Target, regulator of nucleoside diphosphate kinase from Gammaproteobacteria: MEKQPDIIISTADLAELEYQLERSKLPPEFIRAIENELDRATVVATKDLPEDVVAIGSQVTFNILDTQRTFTKTLCLPADTIKSEDSISVFAPIGAALIGLRTGQCIKWQTQRGQQSVEIVKVNGKTR

Starting binder, a 118-residue nanobody numbered sequentially rather than by an antibody scheme: QVQLVESGGGLVQPGGSLRLSCVASGFTSDFAVSNWFRQAPGKEREFVAGVIFRPNPPYYADSVKGRFTVSRDDAKNTVYLQMNSLKPEDTGVYYCKRRIRGSGESLWGQGTQVTVSS

Modelled complex:
């Protein structure tokens, strides 16, 4: 089994995610997958989160390795997902795969459509 | 079967302190995560504070940062919530929610009442 990288998450983002997951209506299997990622995270104070780590509010450029397509999206909470193609929810399959990764890291994430591979190309900005 | 029991709640005046405990009994698996939630009457349950099994900093809701401290004693299978500088808005039932390492199963305690009255 290929080892997935540990994610880095701020204390603020972790608190927010625990809050949101408790209220979510996501499928139980999906919730568990997110919780497994959080359970092995490296947690840092919000001020200590490296600038190249994907956080809630980050604009992320990522490559879907299976298709070699590159996207730039802003990762946000479900309530903050606007009617823009440029936003993704942290609880969408791709959003959940991205949070806590750094530029250059890759992760595989099992979805209903099969396993996907994503690489973090660039991380910009934050709105926390 | 693993059971979680919260204790330490009570009635305090604003500015007071309480220390809550959450003891796990029965099956003795390690916990991946231990979180505290609270629920005021007529409101939704909200996250308060938590810790992960690895040596990581605890994490807190903004409303309690600097006033509450979460800690754990793994030998006693216990997680604590030290609540200082209590305010009336901290009133509610405080619940312990813990995830079992490996299985990922979440368990809830019965809750303990905290009332901050002025």
């Amino acid at each position: 089994m290929e080892k997935q990288p540990d994610i880095i998450i701020s204390t603020a983002d972790l608190a927010e995610l625990e809050y949101q997951l408790e209220r979510s209506k996501l499928p139980p299997e999906f919730i568990r997958a997110i919780e497994n990622e959080l359970d092995r995270a490296t947690v840092v104070a919000t001020k200590d989160l490296p600038e190249d780590v994907v956080a809630i509010g980050s604009q992320v450029t990522f490559n879907i390795l299976d298709t070699q397509r590159t996207f730039t999206k802003t990762l946000c909470l479900p309530a903050d997902t606007i009617k823009s193609e440029d936003s993704i929810s942290v609880f969408a399959p791709i959003g959940a795969a991205l949070i806590g990764l750094r530029t250059g890291q890759c992760i595989k994430w099992q979805t209903q459509r099969g396993q996907q591979s994503v690489e973090i190309v660039k991380v910009n900005g934050k709105t926390r | 079967q693993v059971q979680l029991v919260e204790s330490g709640g009570g009635l305090v005046q604003p500015g007071g302190s309480l220390r809550l405990s959450c003891v796990a009994s029965g099956f003795t698996s390690d916990f991946a995560v231990s979180n505290w939630f609270r629920q005021a009457p007529g409101k939704e349950r909200e996250f308060v504070a938590g810790v992960i099994f690895r040596p990581n900093p605890p994490y807190y809701a903004d409303s309690v940062k600097g006033r509450f401290t979460v800690s754990r004693d793994d030998a006693k299978n216990t997680v604590y919530l030290q609540m200082n500088s209590l305010k009336p808005e901290d009133t509610g039932v405080y619940y312990c929610k813990r995830r079992i390492r490996g299985s990922g199963e979440s368990l809830w305690g019965q809750g303990t009442q905290v009332t901050v009255s002025s």

The site was mostly helical. It included the target's acidic E18, E22, E35 and D39, its basic R23 and R32, and the less polar T11, L14, A15 and Y19, with a short strand at T42 to V44 alongside. The nanobody met it with both its CDR loops and its framework. All structures and binding effects here were computed, not measured, and may be mistaken.

Each candidate was made from the template, meaning the best design up to that point, and compared with it.

## Candidate 1

S103A, in CDR3, gave a predicted gain. The binder's S103 had hydrogen-bonded through its backbone to the target's R32, whereas alanine made no lasting contact. Losing a bond does not explain an improvement, so the cause remained unclear. A103 was carried forward in the template.

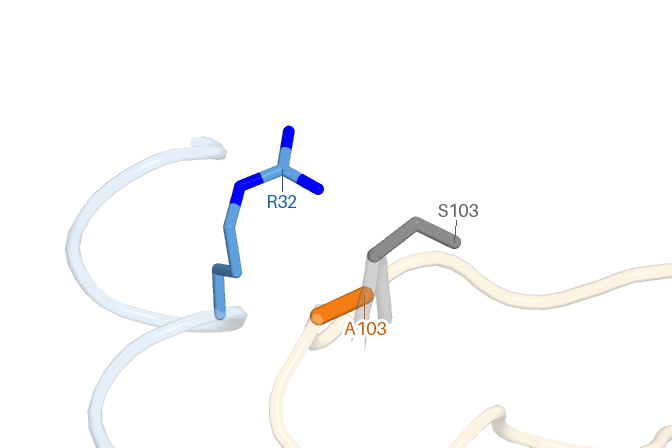
S103A near the target's R32, with the old side chain in gray, the new one in orange and target residues in blue. The close-ups each come from a single predicted structure, whose polar contacts are dashed; some don't hold up in repeat predictions, and the text doesn't count them.

## Candidate 2

With A32Y in CDR1, predicted binding was much weaker. The small alanine had rested against the target's D39, and with tyrosine the complex could not be modelled reliably. An aromatic ring may have been too bulky for that spot. The template kept A32.

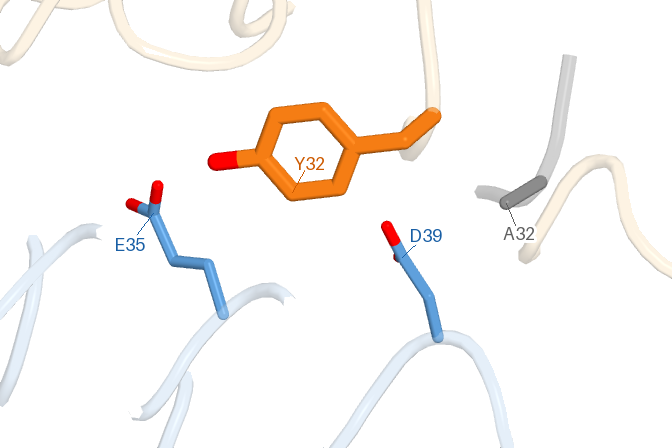
A32Y with the target's E35 and D39.

## Candidate 3

A32R and G104E together produced a large predicted loss and were dropped. The binder's A32 had lain against the target's D39, while G104 in CDR3 only grazed the target's R32 and N36. Both new charges looked complementary on paper, yet no dependable binding mode emerged. Either longer side chain could have crowded the interface.

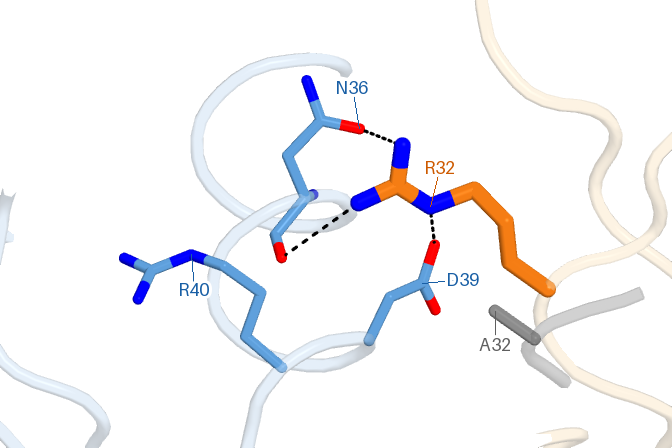
A32R with the target's N36, D39 and R40.

## Candidate 4

Y59S, in CDR2, was expected to reduce affinity sharply. The tyrosine had covered the target's T11, L14 and A15, and the serine variant had no convincing placement. Serine retains a hydroxyl but lacks the ring, which suggested that burying this fairly nonpolar helix surface mattered. Y59 stayed.

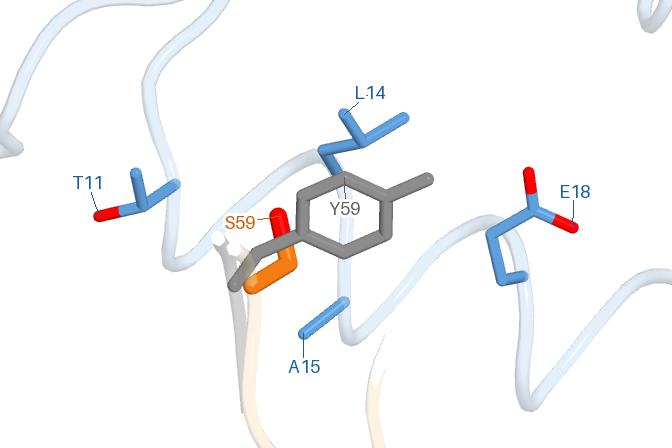
Y59S overlaid on the earlier pose, with the target's T11, L14, A15 and E18.

## Candidate 5

V33Y, in CDR1, led to a large predicted loss and was discarded. Valine had sat against the target's D39, and with tyrosine the binder's position became uncertain. As at position 32 next door, there may have been too little room for a ring.

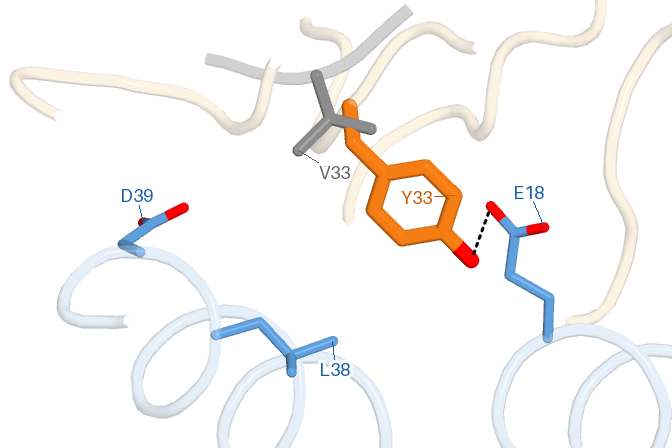
V33Y with the target's E18, L38 and D39.

## Candidate 6

Predicted binding was far weaker after K97L in CDR3. Lysine had formed salt bridges with the target's E22 and E35, while leucine merely leaned on E22, and the binder shifted.

The binder's F37 moved from the target's E22 to Y19, its R45 lost a salt bridge to E22, and its A32 left D39. Its R54 gained packing and a backbone hydrogen bond at D39, evidently too little to compensate. The acidic pair appeared to need a positive partner, and K97 was retained.

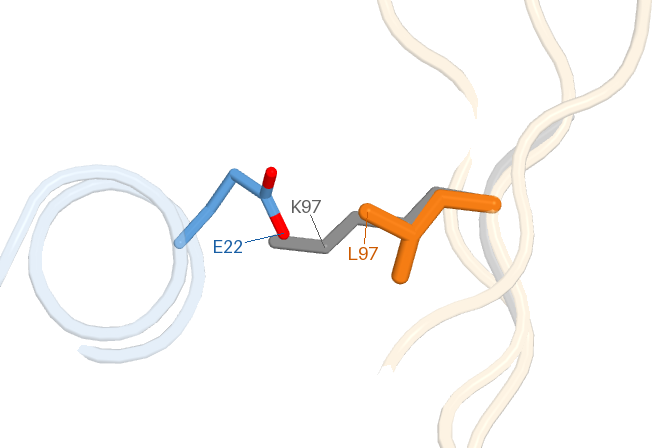
K97L and the target's E22, with the old binder overlaid on the new pose.

## Candidate 7

R99F, also in CDR3, was expected to reduce affinity greatly. Arginine had made salt bridges to the target's E18, E35 and D39 and packed against the latter two. The phenylalanine variant yielded no trustworthy complex, plausibly because a neutral ring could neither offset those charges nor hydrogen-bond to them. The template was unchanged.

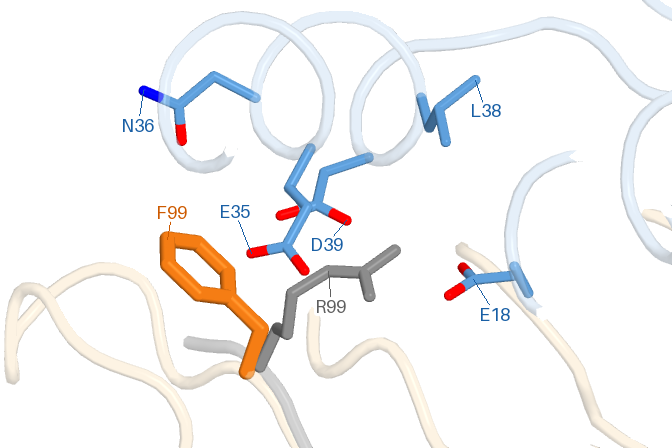
R99F overlaid on the earlier pose, with the target's E18, E35, N36, L38 and D39.

## Candidate 8

Combining V33T with P57Y in CDR2 brought a large predicted loss, so neither was kept. T33 traded valine's packing on the target's D39 for a hydrogen bond to E18. Y57 packed against and hydrogen-bonded to the target's T11, but gave up proline's contacts with V43 and V44.

The binder also moved, breaking the contacts of its A32, N35 and E46 with the target's D39, E18 and Y19, respectively. The new hydrogen bonds apparently did not repay the disrupted fit, though the blame could not be divided between the edits.

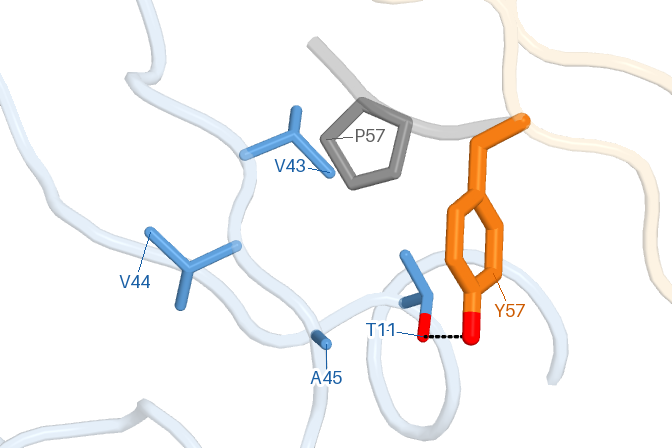
P57Y with the target's T11, V43, V44 and A45.

## Candidate 9

P57L plus R99P made predicted binding much weaker, and both were set aside. The binder's P57 had nestled against the target's T11, V43 and V44, and its R99 had paired with E18, E35 and D39. No clear docking arrangement survived. Removing the arginine's charge may have been enough, so this said little about leucine at 57.

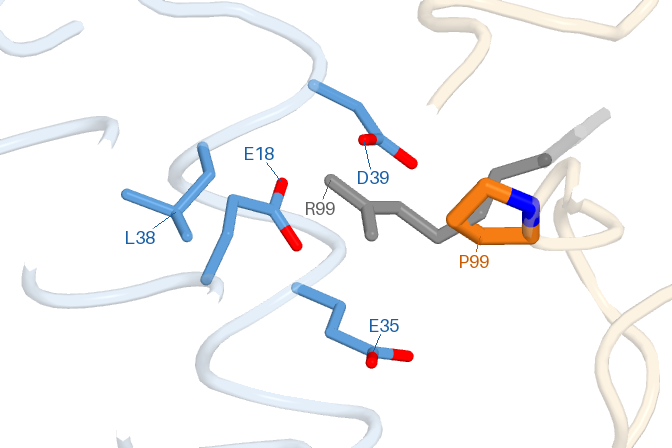
R99P overlaid on the earlier pose, with the target's E18, E35, L38 and D39.

## Candidate 10

A large predicted loss followed V33H and N56M, and the template stood. The binder's V33 had touched the target's D39, while N56 in CDR2 hydrogen-bonded to the backbone of A41 and packed against V43. The variant's placement was unreliable. Methionine lacks asparagine's hydrogen-bonding amide, and histidine added bulk at 33, so either could have been responsible.

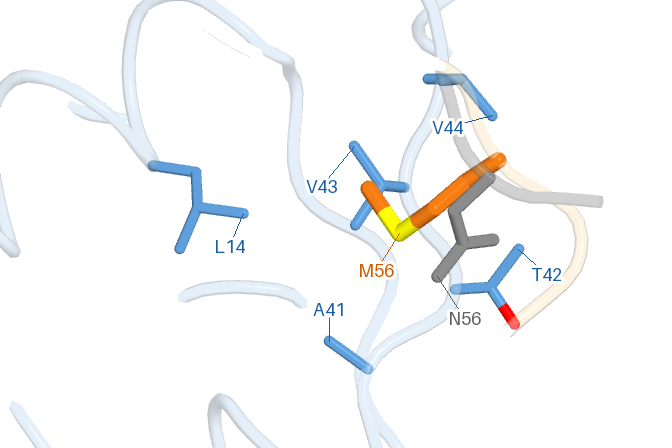
N56M overlaid on the earlier pose, with the target's L14, A41, T42, V43 and V44.

## Candidate 11

N35Y, in CDR1, was expected to reduce affinity substantially and was not adopted. Asparagine had hydrogen-bonded to the target's E18, and no credible complex was found with tyrosine. Although tyrosine can donate a hydrogen bond, its hydroxyl sits much farther out, probably at the wrong distance for this glutamate.

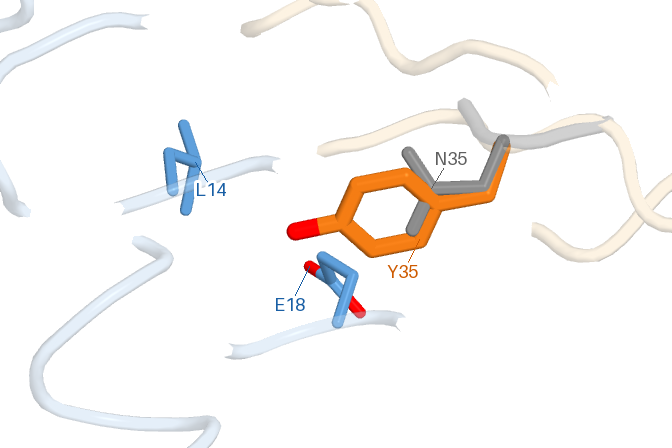
N35Y overlaid on the earlier pose, with the target's L14 and E18.

## Candidate 12

For N35T with Y59H, predicted binding was far weaker, and neither went forward. The edits replaced the binder's hydrogen-bond partner for the target's E18 and its cover for T11, L14 and A15, leaving the pose unresolved. Threonine may have been too short, or histidine too small and polar, but the effects could not be separated.

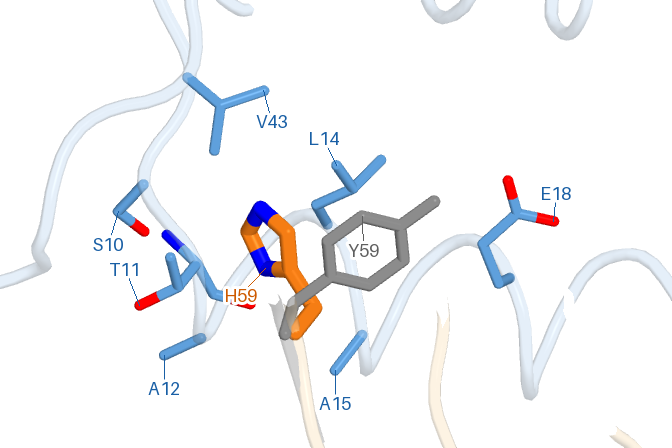
Y59H overlaid on the earlier pose, with the target's S10, T11, A12, L14, A15, E18 and V43.

## Candidate 13

Pairing P57Y with R99L resulted in a large predicted loss, and the pair was rejected. Proline had fitted against the target's T11, V43 and V44, and arginine had bridged E18, E35 and D39. The variant could not be positioned with confidence. Like phenylalanine and proline, leucine left that acidic cluster without its countercharge, although Y57 may also have contributed.

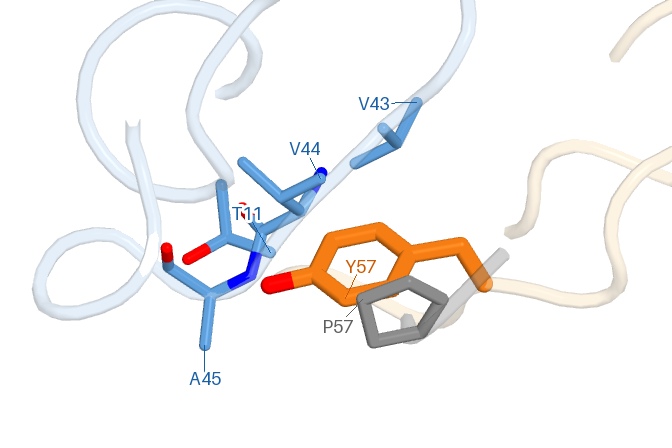
P57Y overlaid on the earlier pose, with the target's T11, V43, V44 and A45.

## Candidate 14

G104H and S106Y, both in CDR3, were together expected to reduce affinity steeply and were left out. The glycine had only brushed the target's R32 and N36, and the serine E35, yet the variant had no reliable binding mode. Such light contacts explained little. The rings may have crowded the helix, or the loop may have needed glycine's flexibility.

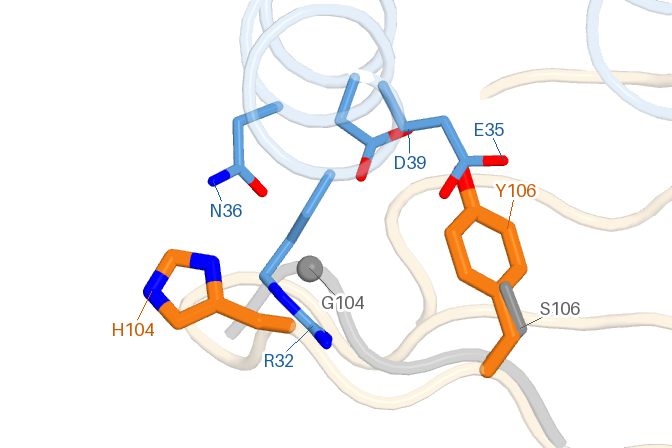
G104H and S106Y overlaid on the earlier pose, with the target's R32, E35, N36 and D39.

## Candidate 15

S29P and A32I, both in CDR1, were together expected to enhance affinity. Neither serine nor proline at 29 made steady contact with the target. Isoleucine packed against the target's D39 as alanine had, and the binder's R54 gained a hydrogen bond to the D39 backbone.

A branched aliphatic side chain may have filled the space better than alanine without tyrosine's bulk, or proline may have stiffened the loop. Neither edit was tested alone, and both joined A103 in the template.

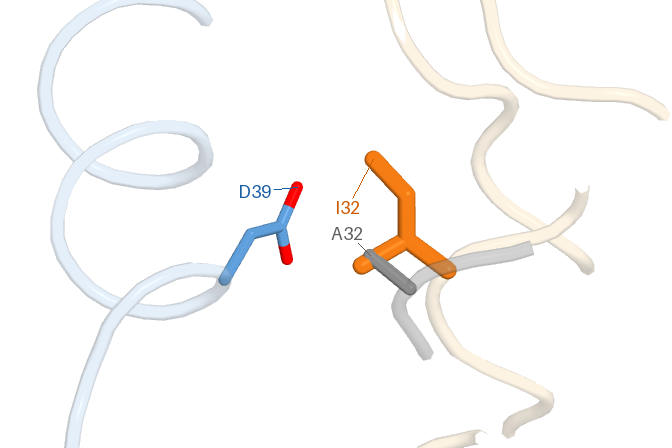
A32I with the target's D39.

## Candidate 16

With I52S and R54L in CDR2, predicted binding was stronger. The binder's I52 had only skimmed the target's L14, L38 and V43, while R54 had packed against R40 and hydrogen-bonded to the backbone of D39 and A41. Neither replacement kept a steady contact.

Elsewhere, the binder's V33 regained its packing on the target's D39, and its N56 recovered a hydrogen bond to the V43 backbone. The smaller residues may have let the loops settle, or removing a positive charge beside the target's R40 may have helped. Both edits were kept, with the credit undivided.

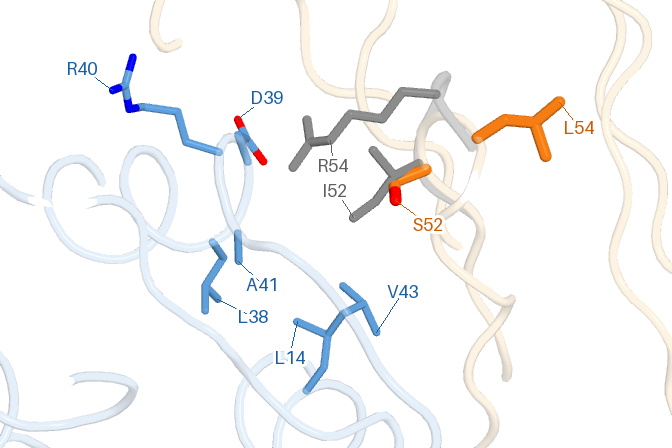
R54L and I52S with the target's L14, L38, D39, R40, A41 and V43.

## The resulting design

Candidate 16 was the best overall, carrying S29P, A32I, I52S, R54L and S103A. Its modelled interface was confident, and its predicted binding was much stronger than the starting nanobody's.

Final sequence: QVQLVESGGGLVQPGGSLRLSCVASGFTPDFIVSNWFRQAPGKEREFVAGVSFLPNPPYYADSVKGRFTVSRDDAKNTVYLQMNSLKPEDTGVYYCKRRIRGAGESLWGQGTQVTVSS

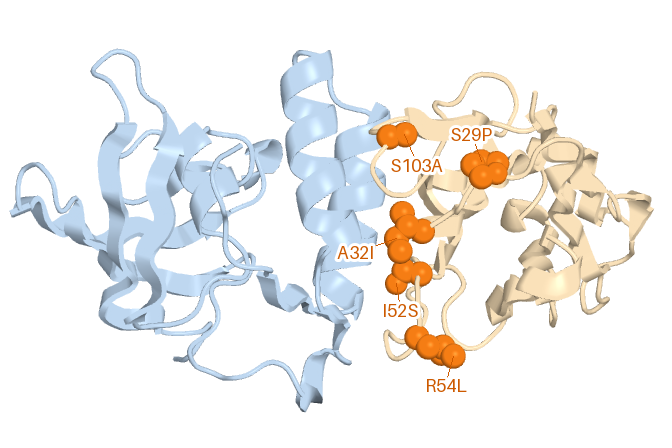
The final complex, with the target in pale blue, the binder in pale orange and side chains that differ from the start as orange spheres.

## What this target wants

The predictions favored positive side chains facing the acidic helices: the binder's K97 for the target's E22 and E35, and its R99 for E18, E35 and D39. They also favored a compact hydrogen-bond donor at binder position 35 for E18, and a large aromatic ring at 59 over T11 and L14.

The binder's N56 and P57 suited the strand around the target's V43, offering an amide for the backbone and a small nonpolar ring for packing, though both were only changed in pairs. Aliphatic I32 and V33 suited the spot against D39. Framework residues F37, E44, R45, E46, F47 and W108 contacted the target's helix from A15 to R23, but were never varied.

The predictions argued against neutralizing binder positions 97 or 99, shrinking 59, putting large rings at 32, 33 or 35, or enlarging 104 and 106 together. They favored keeping the charged and aromatic anchors while making modest changes around them, even at the cost of a peripheral hydrogen bond.